Engineer: The target is a putative cytochrome c from Acidocella, and the binder is a 75-residue minibinder.

Target sequence: MSFQKIASKTALLTLFSLAAFTPGQAACPSGGIYSSAQAQAGMSVYNDKCASCHNADMSGNSGPALAGPKFQAYLQFTKITASQLESFIATQMPADAPGSLTDTQYKDIFAYILSYNHYPAGTADMTNDGLSCLNMLPYPGKAQ

Starting binder sequence: NKLSPEFLREQKKEMKEMKKLMRKNGGLGGPAASKSSPKQKKFARELVLQLPKRFDYLVDNMTPEQFAEFMADDD

Here is the predicted structure of the unmutated complex.
């Protein structure tokens, strides 16, 4: 895994964010933090890159479950934030080729995971700032 | 054979320690450990990859009562 990807995207993201941004209140969309288009694109990448270990239904196989009661329990035990989880996926997955996808692909994958778990979609594409707006808990699927 | 209360207490203890190590390393992103050696980064990654899989096993083998007790925050 190369830390150079991190340095490159930091510079680019900073430039675009500063140019378009008003401070303090623009960070959180009123709806969900990913678009349905992202989730749709993410489904294709997920099935191609992730499903062999996590299953198409996110029930887990050699990798852990990414949906359902086990995923809910993981969120409740760890209290992992959306930002932390997306960053973990983007730096550590796929396990055999960590960090091998593009930043866009990782956000699309995460949008698909969020959509599969019934977190609401919004109208704008996911950003790093938007991730801090989503509380993973309470889990929106059926709880026990 | 079945998950005993003693075994579950030990597993909860180990997983709380793993959770603490995860948070110490910048919440799984690893950047708080940007000064960590390559060996330390490899170890931390292996540890956090194990946590979700071990958790899946425990959830599959706990009763609802055991699950509720296991998930209780900080004793």
């Amino acid at each position: 895994m190369s830390f150079q990807k991190i340095a490159s995207k930091t510079a680019l993201l900073t430039l675009f964010s500063l140019a378009a941004f008003t401070p303090g209140q623009a960070a959180c969309p009123s709806g969900g933090i990913y678009s349905s288009a992202q989730a749709q694109a993410g489904m294709s990448v997920y099935n191609d890159k992730c499903a062999s270990c996590h299953n198409a239904d996110m029930s887990g196989n050699s990798g852990p479950a990414l949906a359902g009661p086990k995923f809910q329990a993981y969120l409740q035990f760890t209290k992992i934030t959306a930002s932390q989880l997306e960053s973990f996926i983007a730096t550590q997955m796929p396990a055999d080729a960590p960090g091998s996808l593009t930043d866009t692909q990782y956000k699309d994958i995460f949008a698909y995971i969020l959509s599969y778990n019934h977190y609401p979609a919004g109208t704008a594409d996911m950003t790093n700032d938007g991730l801090s707006c989503l509380n993973m808990l309470p889990y929106p699927g059926k709880a026990q | 054979n079945k998950l005993s209360p003693e075994f579950l207490r030990e597993q909860k203890k180990e997983m709380k320690e793993m959770k603490k190590l995860m948070r110490k390393n910048g919440g799984l992103g690893g950047p708080a450990a940007s000064k960590s050696s390559p060996k330390q980064k490899k170890f931390a990654r292996e540890l956090v990859l194990q946590l979700p899989k071990r958790f899946d096993y425990l959830v599959d083998n706990m009763t609802p009562e055991q699950f509720a007790e296991f998930m209780a925050d900080d004793d």

What is the site like?

Analyst: It combines helices and loops, with the target's aromatic Y74, F77 and F88 alongside polar residues such as K70 and Q92. All structures and outcomes here are computed predictions, not laboratory measurements. Each design builds on the best design so far, and its replacements carry forward only if it ranks higher.

Engineer: What does D56N do in the binder?

Analyst: It is predicted to be tolerated, with no real change, so D56 stays. The aspartate rests against target P64 and K70 and hydrogen-bonds to the backbone of target A65. Asparagine removes the charge, but its placement is too uncertain to say which contacts survive.

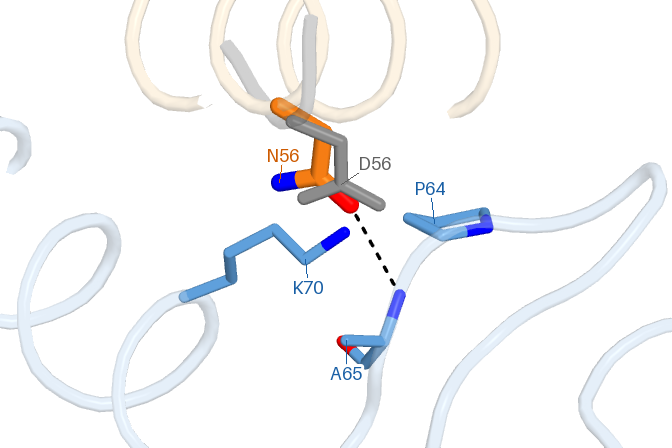
D56N near target P64, A65 and K70, with the old side chain gray, the new one orange and target residues blue. Here and below, any dashes link polar atoms that lie close in one sampled model; a bond that most other predictions lack is treated as absent in the text.

Engineer: What about F67M?

Analyst: Computed binding holds level. F67 touches target A73, while methionine finds no lasting partner, which suggests that this contact is dispensable.

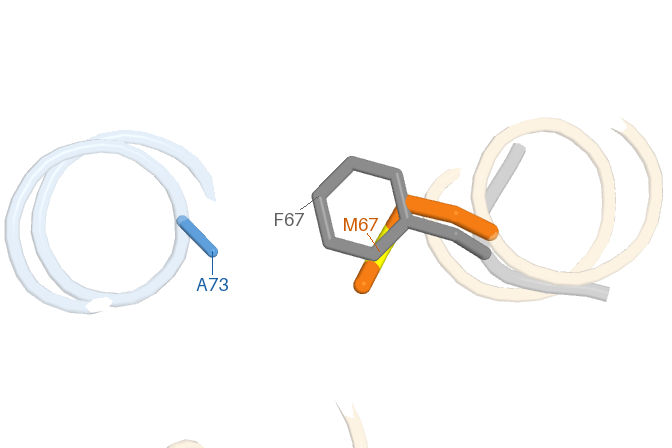
F67M beside target A73.

Engineer: And F55L, in the third helix?

Analyst: Computed binding goes up, and L55 carries forward. Phenylalanine meets target A73, Y74 and F77, and leucine keeps A73 and Y74. A smaller hydrophobic side chain may fit more comfortably here, though the contacts alone don't explain the gain.

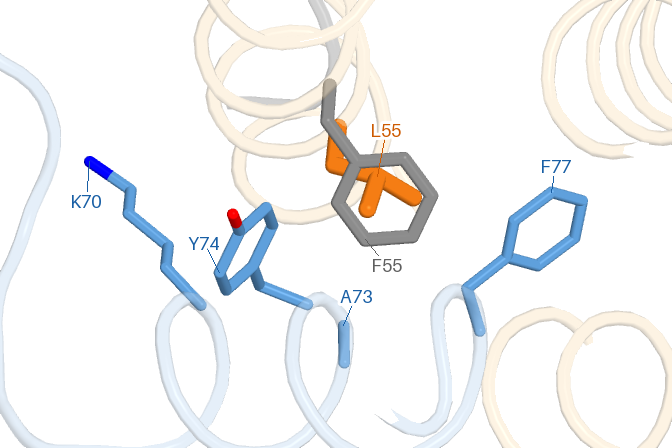
F55L with target K70, A73, Y74 and F77.

Engineer: How do L28Q, L51I and D56I fare together?

Analyst: They are predicted to be severely damaging. Beforehand, L28 lies against target I80 and Q84, L51 against target Y74 and F77, and D56 against target P64 and K70. No reliable arrangement emerges afterward. Beta-branched isoleucines may suit the third helix poorly, but no single replacement can be blamed.

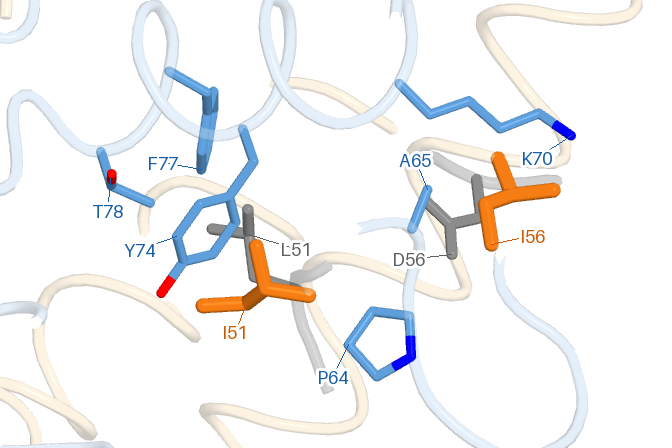
D56I and L51I with target P64, A65, K70, Y74, F77 and T78.

Engineer: What happens with L55K?

Analyst: Computed binding goes down sharply. L55 sits against target A73 and Y74, and burying a charge there is probably costly. That is an inference, since the lysine design cannot be placed with confidence.

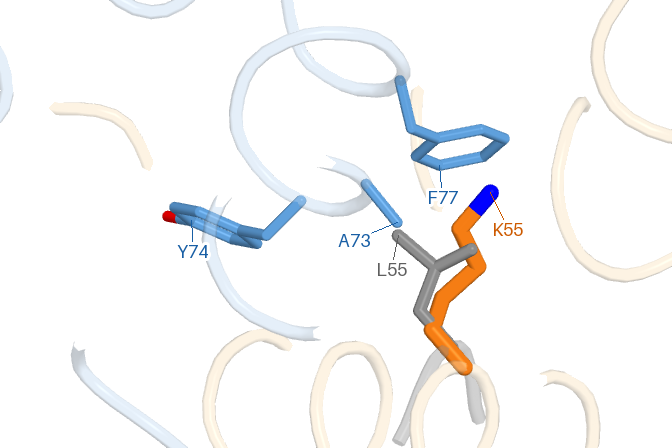
L55K with target A73, Y74 and F77.

Engineer: And L28F, in the loop after the first helix?

Analyst: It is predicted to be tolerated, without benefit. Phenylalanine keeps leucine's contacts with target I80 and Q84, including the backbone hydrogen bond to Q84, and adds target T78. Binder K16 also reaches target F77, but extra contact need not mean a better design, and L28 stays.

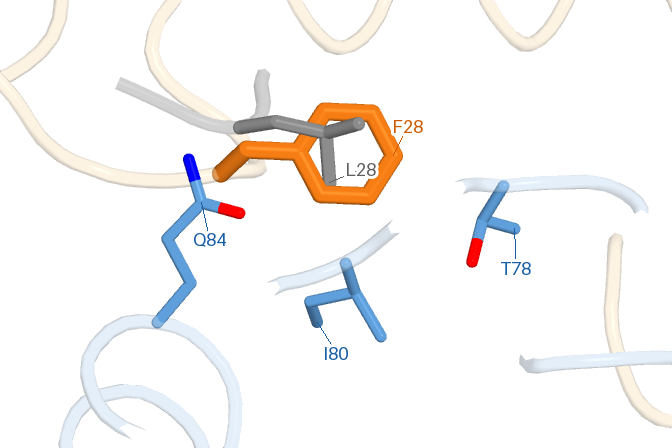
L28F with target T78, I80 and Q84.

Engineer: What about K12L, L49M and L51H?

Analyst: Computed binding goes down. K12 has no stable contact to lose, whereas L49 touches target F88 and L51 meets target Y74 and F77. The new geometry is uncertain. Polar histidine may suit those rings less well than leucine, but this design doesn't isolate it.

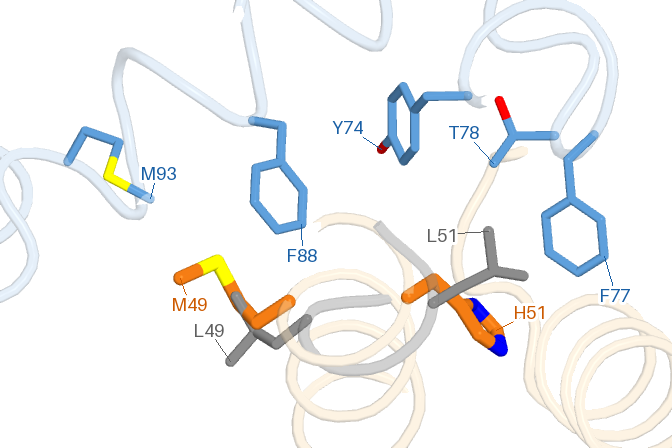
L49M and L51H with target Y74, F77, T78, F88 and M93.

Engineer: How does L28R compare?

Analyst: Computed binding is essentially unchanged. Arginine gives up leucine's contacts with target I80 and Q84, while binder M22 gains one with target T78. Together with L28F, this suggests a permissive position.

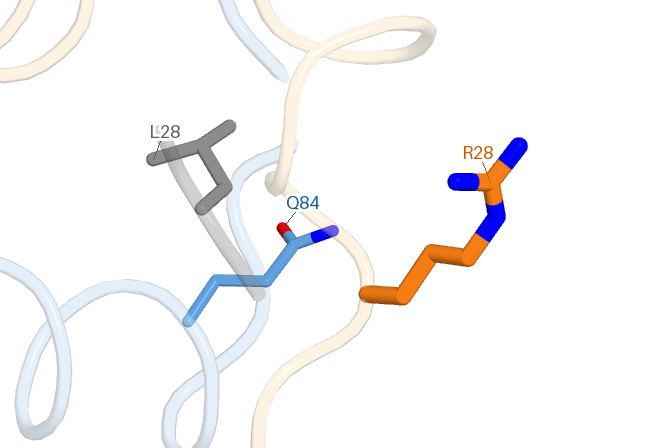
L28R near target Q84, with the old binder overlaid on the new pose.

Engineer: Suppose M15I, L55W and V59Y come together.

Analyst: That combination is predicted to be very damaging. In the best design so far, M15 touches target F77, L55 meets target A73 and Y74, and V59 meets target P69 and K70. The large new rings may crowd this face, but there is no dependable structure to check, and M15I could contribute.

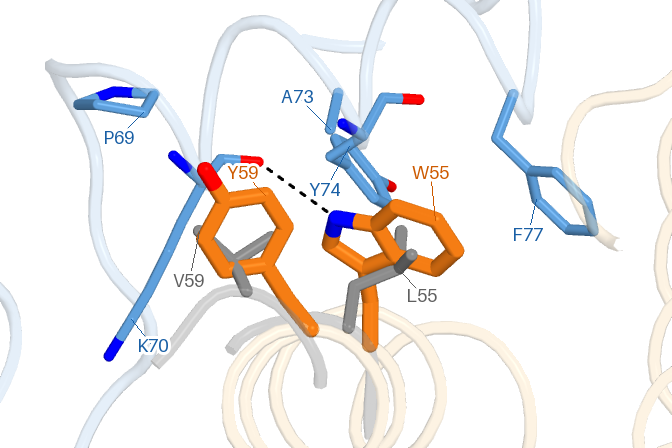
L55W and V59Y with target P69, K70, A73, Y74 and F77.

Engineer: And S34K, D56A and F67Y?

Analyst: They are predicted to be advantageous, and all three carry forward. Y67 retains target A73 and adds packing and a hydrogen bond with target Q76, whose amide suits a hydroxyl partner. A56 still touches target K70 but loses target P64 and A65. Position 34 makes no consistent contact either way, and binder R23 loses its hydrogen bond to the backbone of target T78. Tyrosine is a plausible contributor, but the credit belongs to the set.

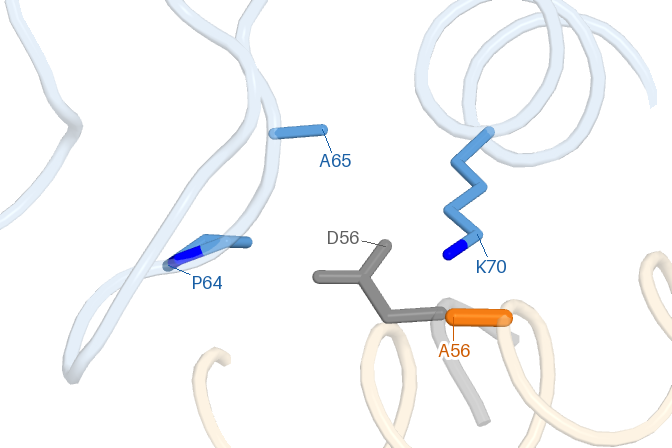
D56A with target P64, A65 and K70.

Engineer: From there, what do L49R, Y67R and M71F do?

Analyst: Computed binding goes down. R49 loses leucine's faint contact with the target loop around P64. R67 gives up target A73 and Q76 and only grazes target Q144. F71 keeps target A73 but drops Q76 and F77, while binder L55 also loses A73. Thinner coverage of this target helix probably contributes.

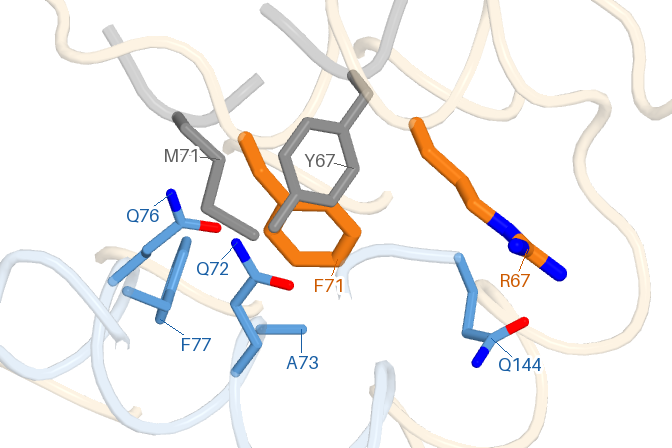
M71F and Y67R with target Q72, A73, Q76, F77 and Q144.

Engineer: What about M22Q, L51F and D60E?

Analyst: Computed binding goes down steeply. Q22 hydrogen-bonds to target Y74, which methionine only brushes. F51 adds target T78 to Y74 and F77, and E60 keeps the salt bridge with target K70. However, the binder shifts: L55 and Y67 lose target A73, and M71 loses target Q76. The local gains seem to cost the wider fit.

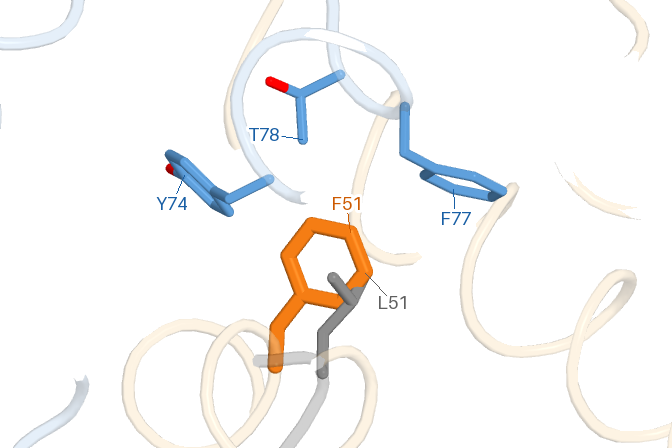
L51F with target Y74, F77 and T78.

Engineer: And L51W alone?

Analyst: It is predicted to be highly damaging. Leucine touches target Y74 and F77, but tryptophan keeps only F77. Binder K19 loses its hydrogen bond to target F77 and its packing against T78, and binder R45 stops packing against target Q92. New contacts from binder A44, L47 and L49 don't compensate, and the ring is probably too bulky here.

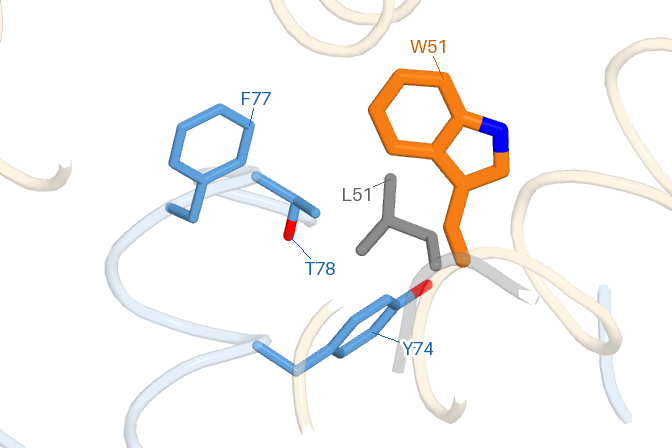
L51W with target Y74, F77 and T78.

Engineer: What does M15R do in the first helix?

Analyst: Computed binding goes down a long way. Arginine keeps methionine's contact with target F77 and hydrogen-bonds to the target backbone at Q76 and F77, but it brings a positive charge close to target K79. The binder moves, and its K19 loses target F77 and T78 as contacts form elsewhere. Charge repulsion may drive this rearrangement.

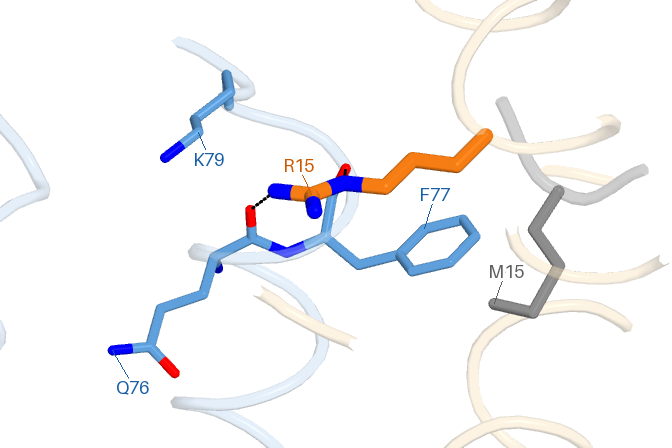
M15R with target Q76, F77 and K79, the old binder overlaid on the new pose.

Engineer: How about V48M?

Analyst: The replacement is predicted to be tolerated, but no better, so V48 stays. Both residues touch target F88, and the longer methionine also reaches target Y74. Either hydrophobic side chain appears sufficient.

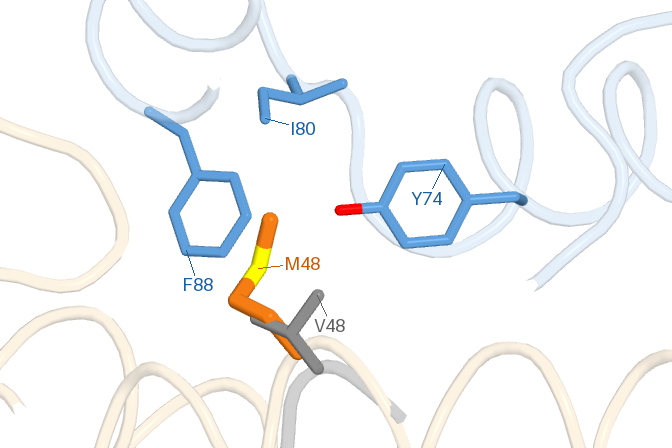
V48M with target Y74, I80 and F88.

Engineer: And G29D?

Analyst: It is predicted to be damaging. Both residues only skim target Q84, so the contacts don't explain it. The binder's loop may need glycine's backbone freedom.

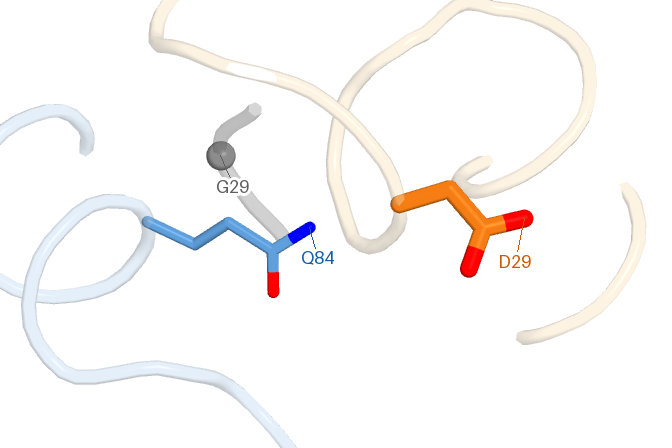
G29D near target Q84, with the old binder overlaid on the new pose.

Engineer: What happens with K19N?

Analyst: Computed binding stays about level, and K19 remains. Lysine lies along target F77 and T78 and hydrogen-bonds to the F77 backbone. Asparagine touches T78 and bonds to its backbone instead, while binder L51 loses target F77. One backbone bond may stand in for the other.

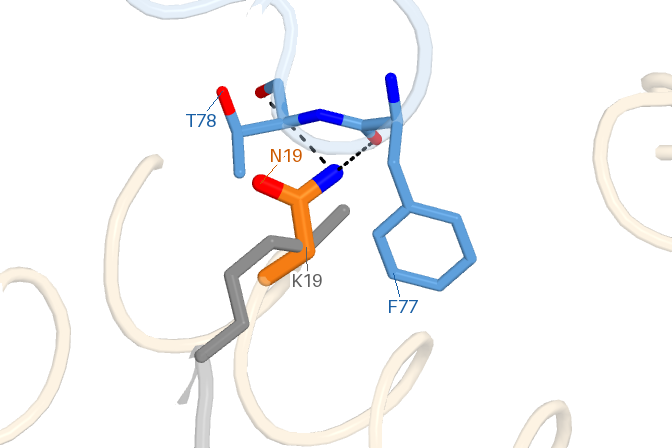
K19N with target F77 and T78.

Engineer: And P52H, in the third helix?

Analyst: Computed binding goes up greatly, making this the best design so far. Histidine touches target P64 and Y74, just as proline does. Elsewhere, binder G30 gains a backbone hydrogen bond to target S87, and binder K19 leaves target F77 to bond with the T78 backbone. Proline lacks the backbone hydrogen that a helix uses, so replacing it may let the binder settle better. The histidine ring could also help.

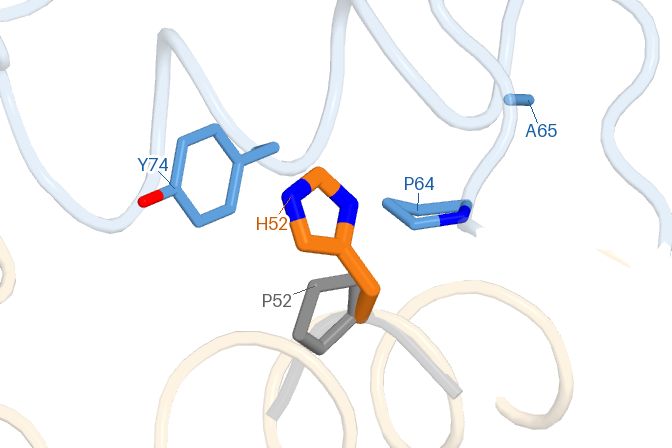
P52H with target P64, A65 and Y74.

Engineer: What about M15F?

Analyst: It is predicted to be tolerated, with little change, so M15 stays. Both side chains rest on target F77, though binder L55 loses target A73. Either nonpolar residue seems to serve.

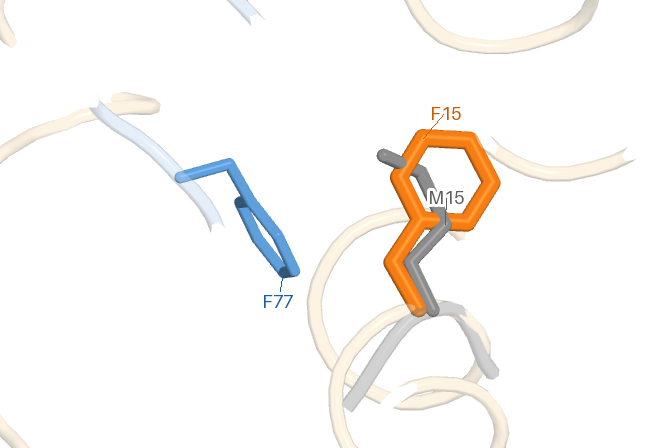
M15F beside target F77.

Engineer: Which design is best overall?

Analyst: The one carrying S34K, P52H, F55L, D56A and F67Y. Its computed binding is far better than the start's, and its interface is predicted with confidence.

Final binder sequence: NKLSPEFLREQKKEMKEMKKLMRKNGGLGGPAAKKSSPKQKKFARELVLQLHKRLAYLVDNMTPEQYAEFMADDD

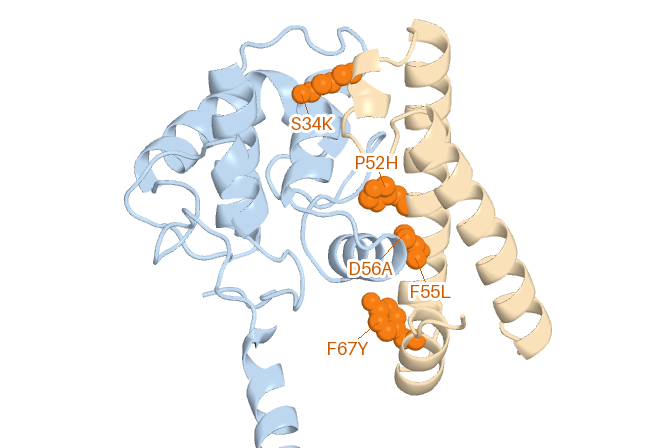
The whole final complex, with the target pale blue, the binder pale orange and side chains that differ from the start as orange spheres.

Engineer: So what does this target want from a binder?

Analyst: The predictions favor a fitted hydrophobic face over target A73, Y74 and F77, supplied by binder M15, M22, L51, L55, F70 and M71, with V48 against target F88. Leucine is the preferred residue among those tried at binder positions 51 and 55, and histidine is strongly favored over proline at 52.

Around that core, the favored design has polar partners: binder K19, R45 and Y67 hydrogen-bond to target T78, Q92 and Q76 respectively, while binder D60 and D73 form salt bridges with target K70 and K79. Binder K34, A56 and Y67 are supported as a group, and position 28 accepts varied side chains.

In the binder, the predictions favor avoiding tryptophan at 51, positive charge at 15 or 55, and aspartate in place of G29. They reward preserving the overall fit more than simply adding contacts.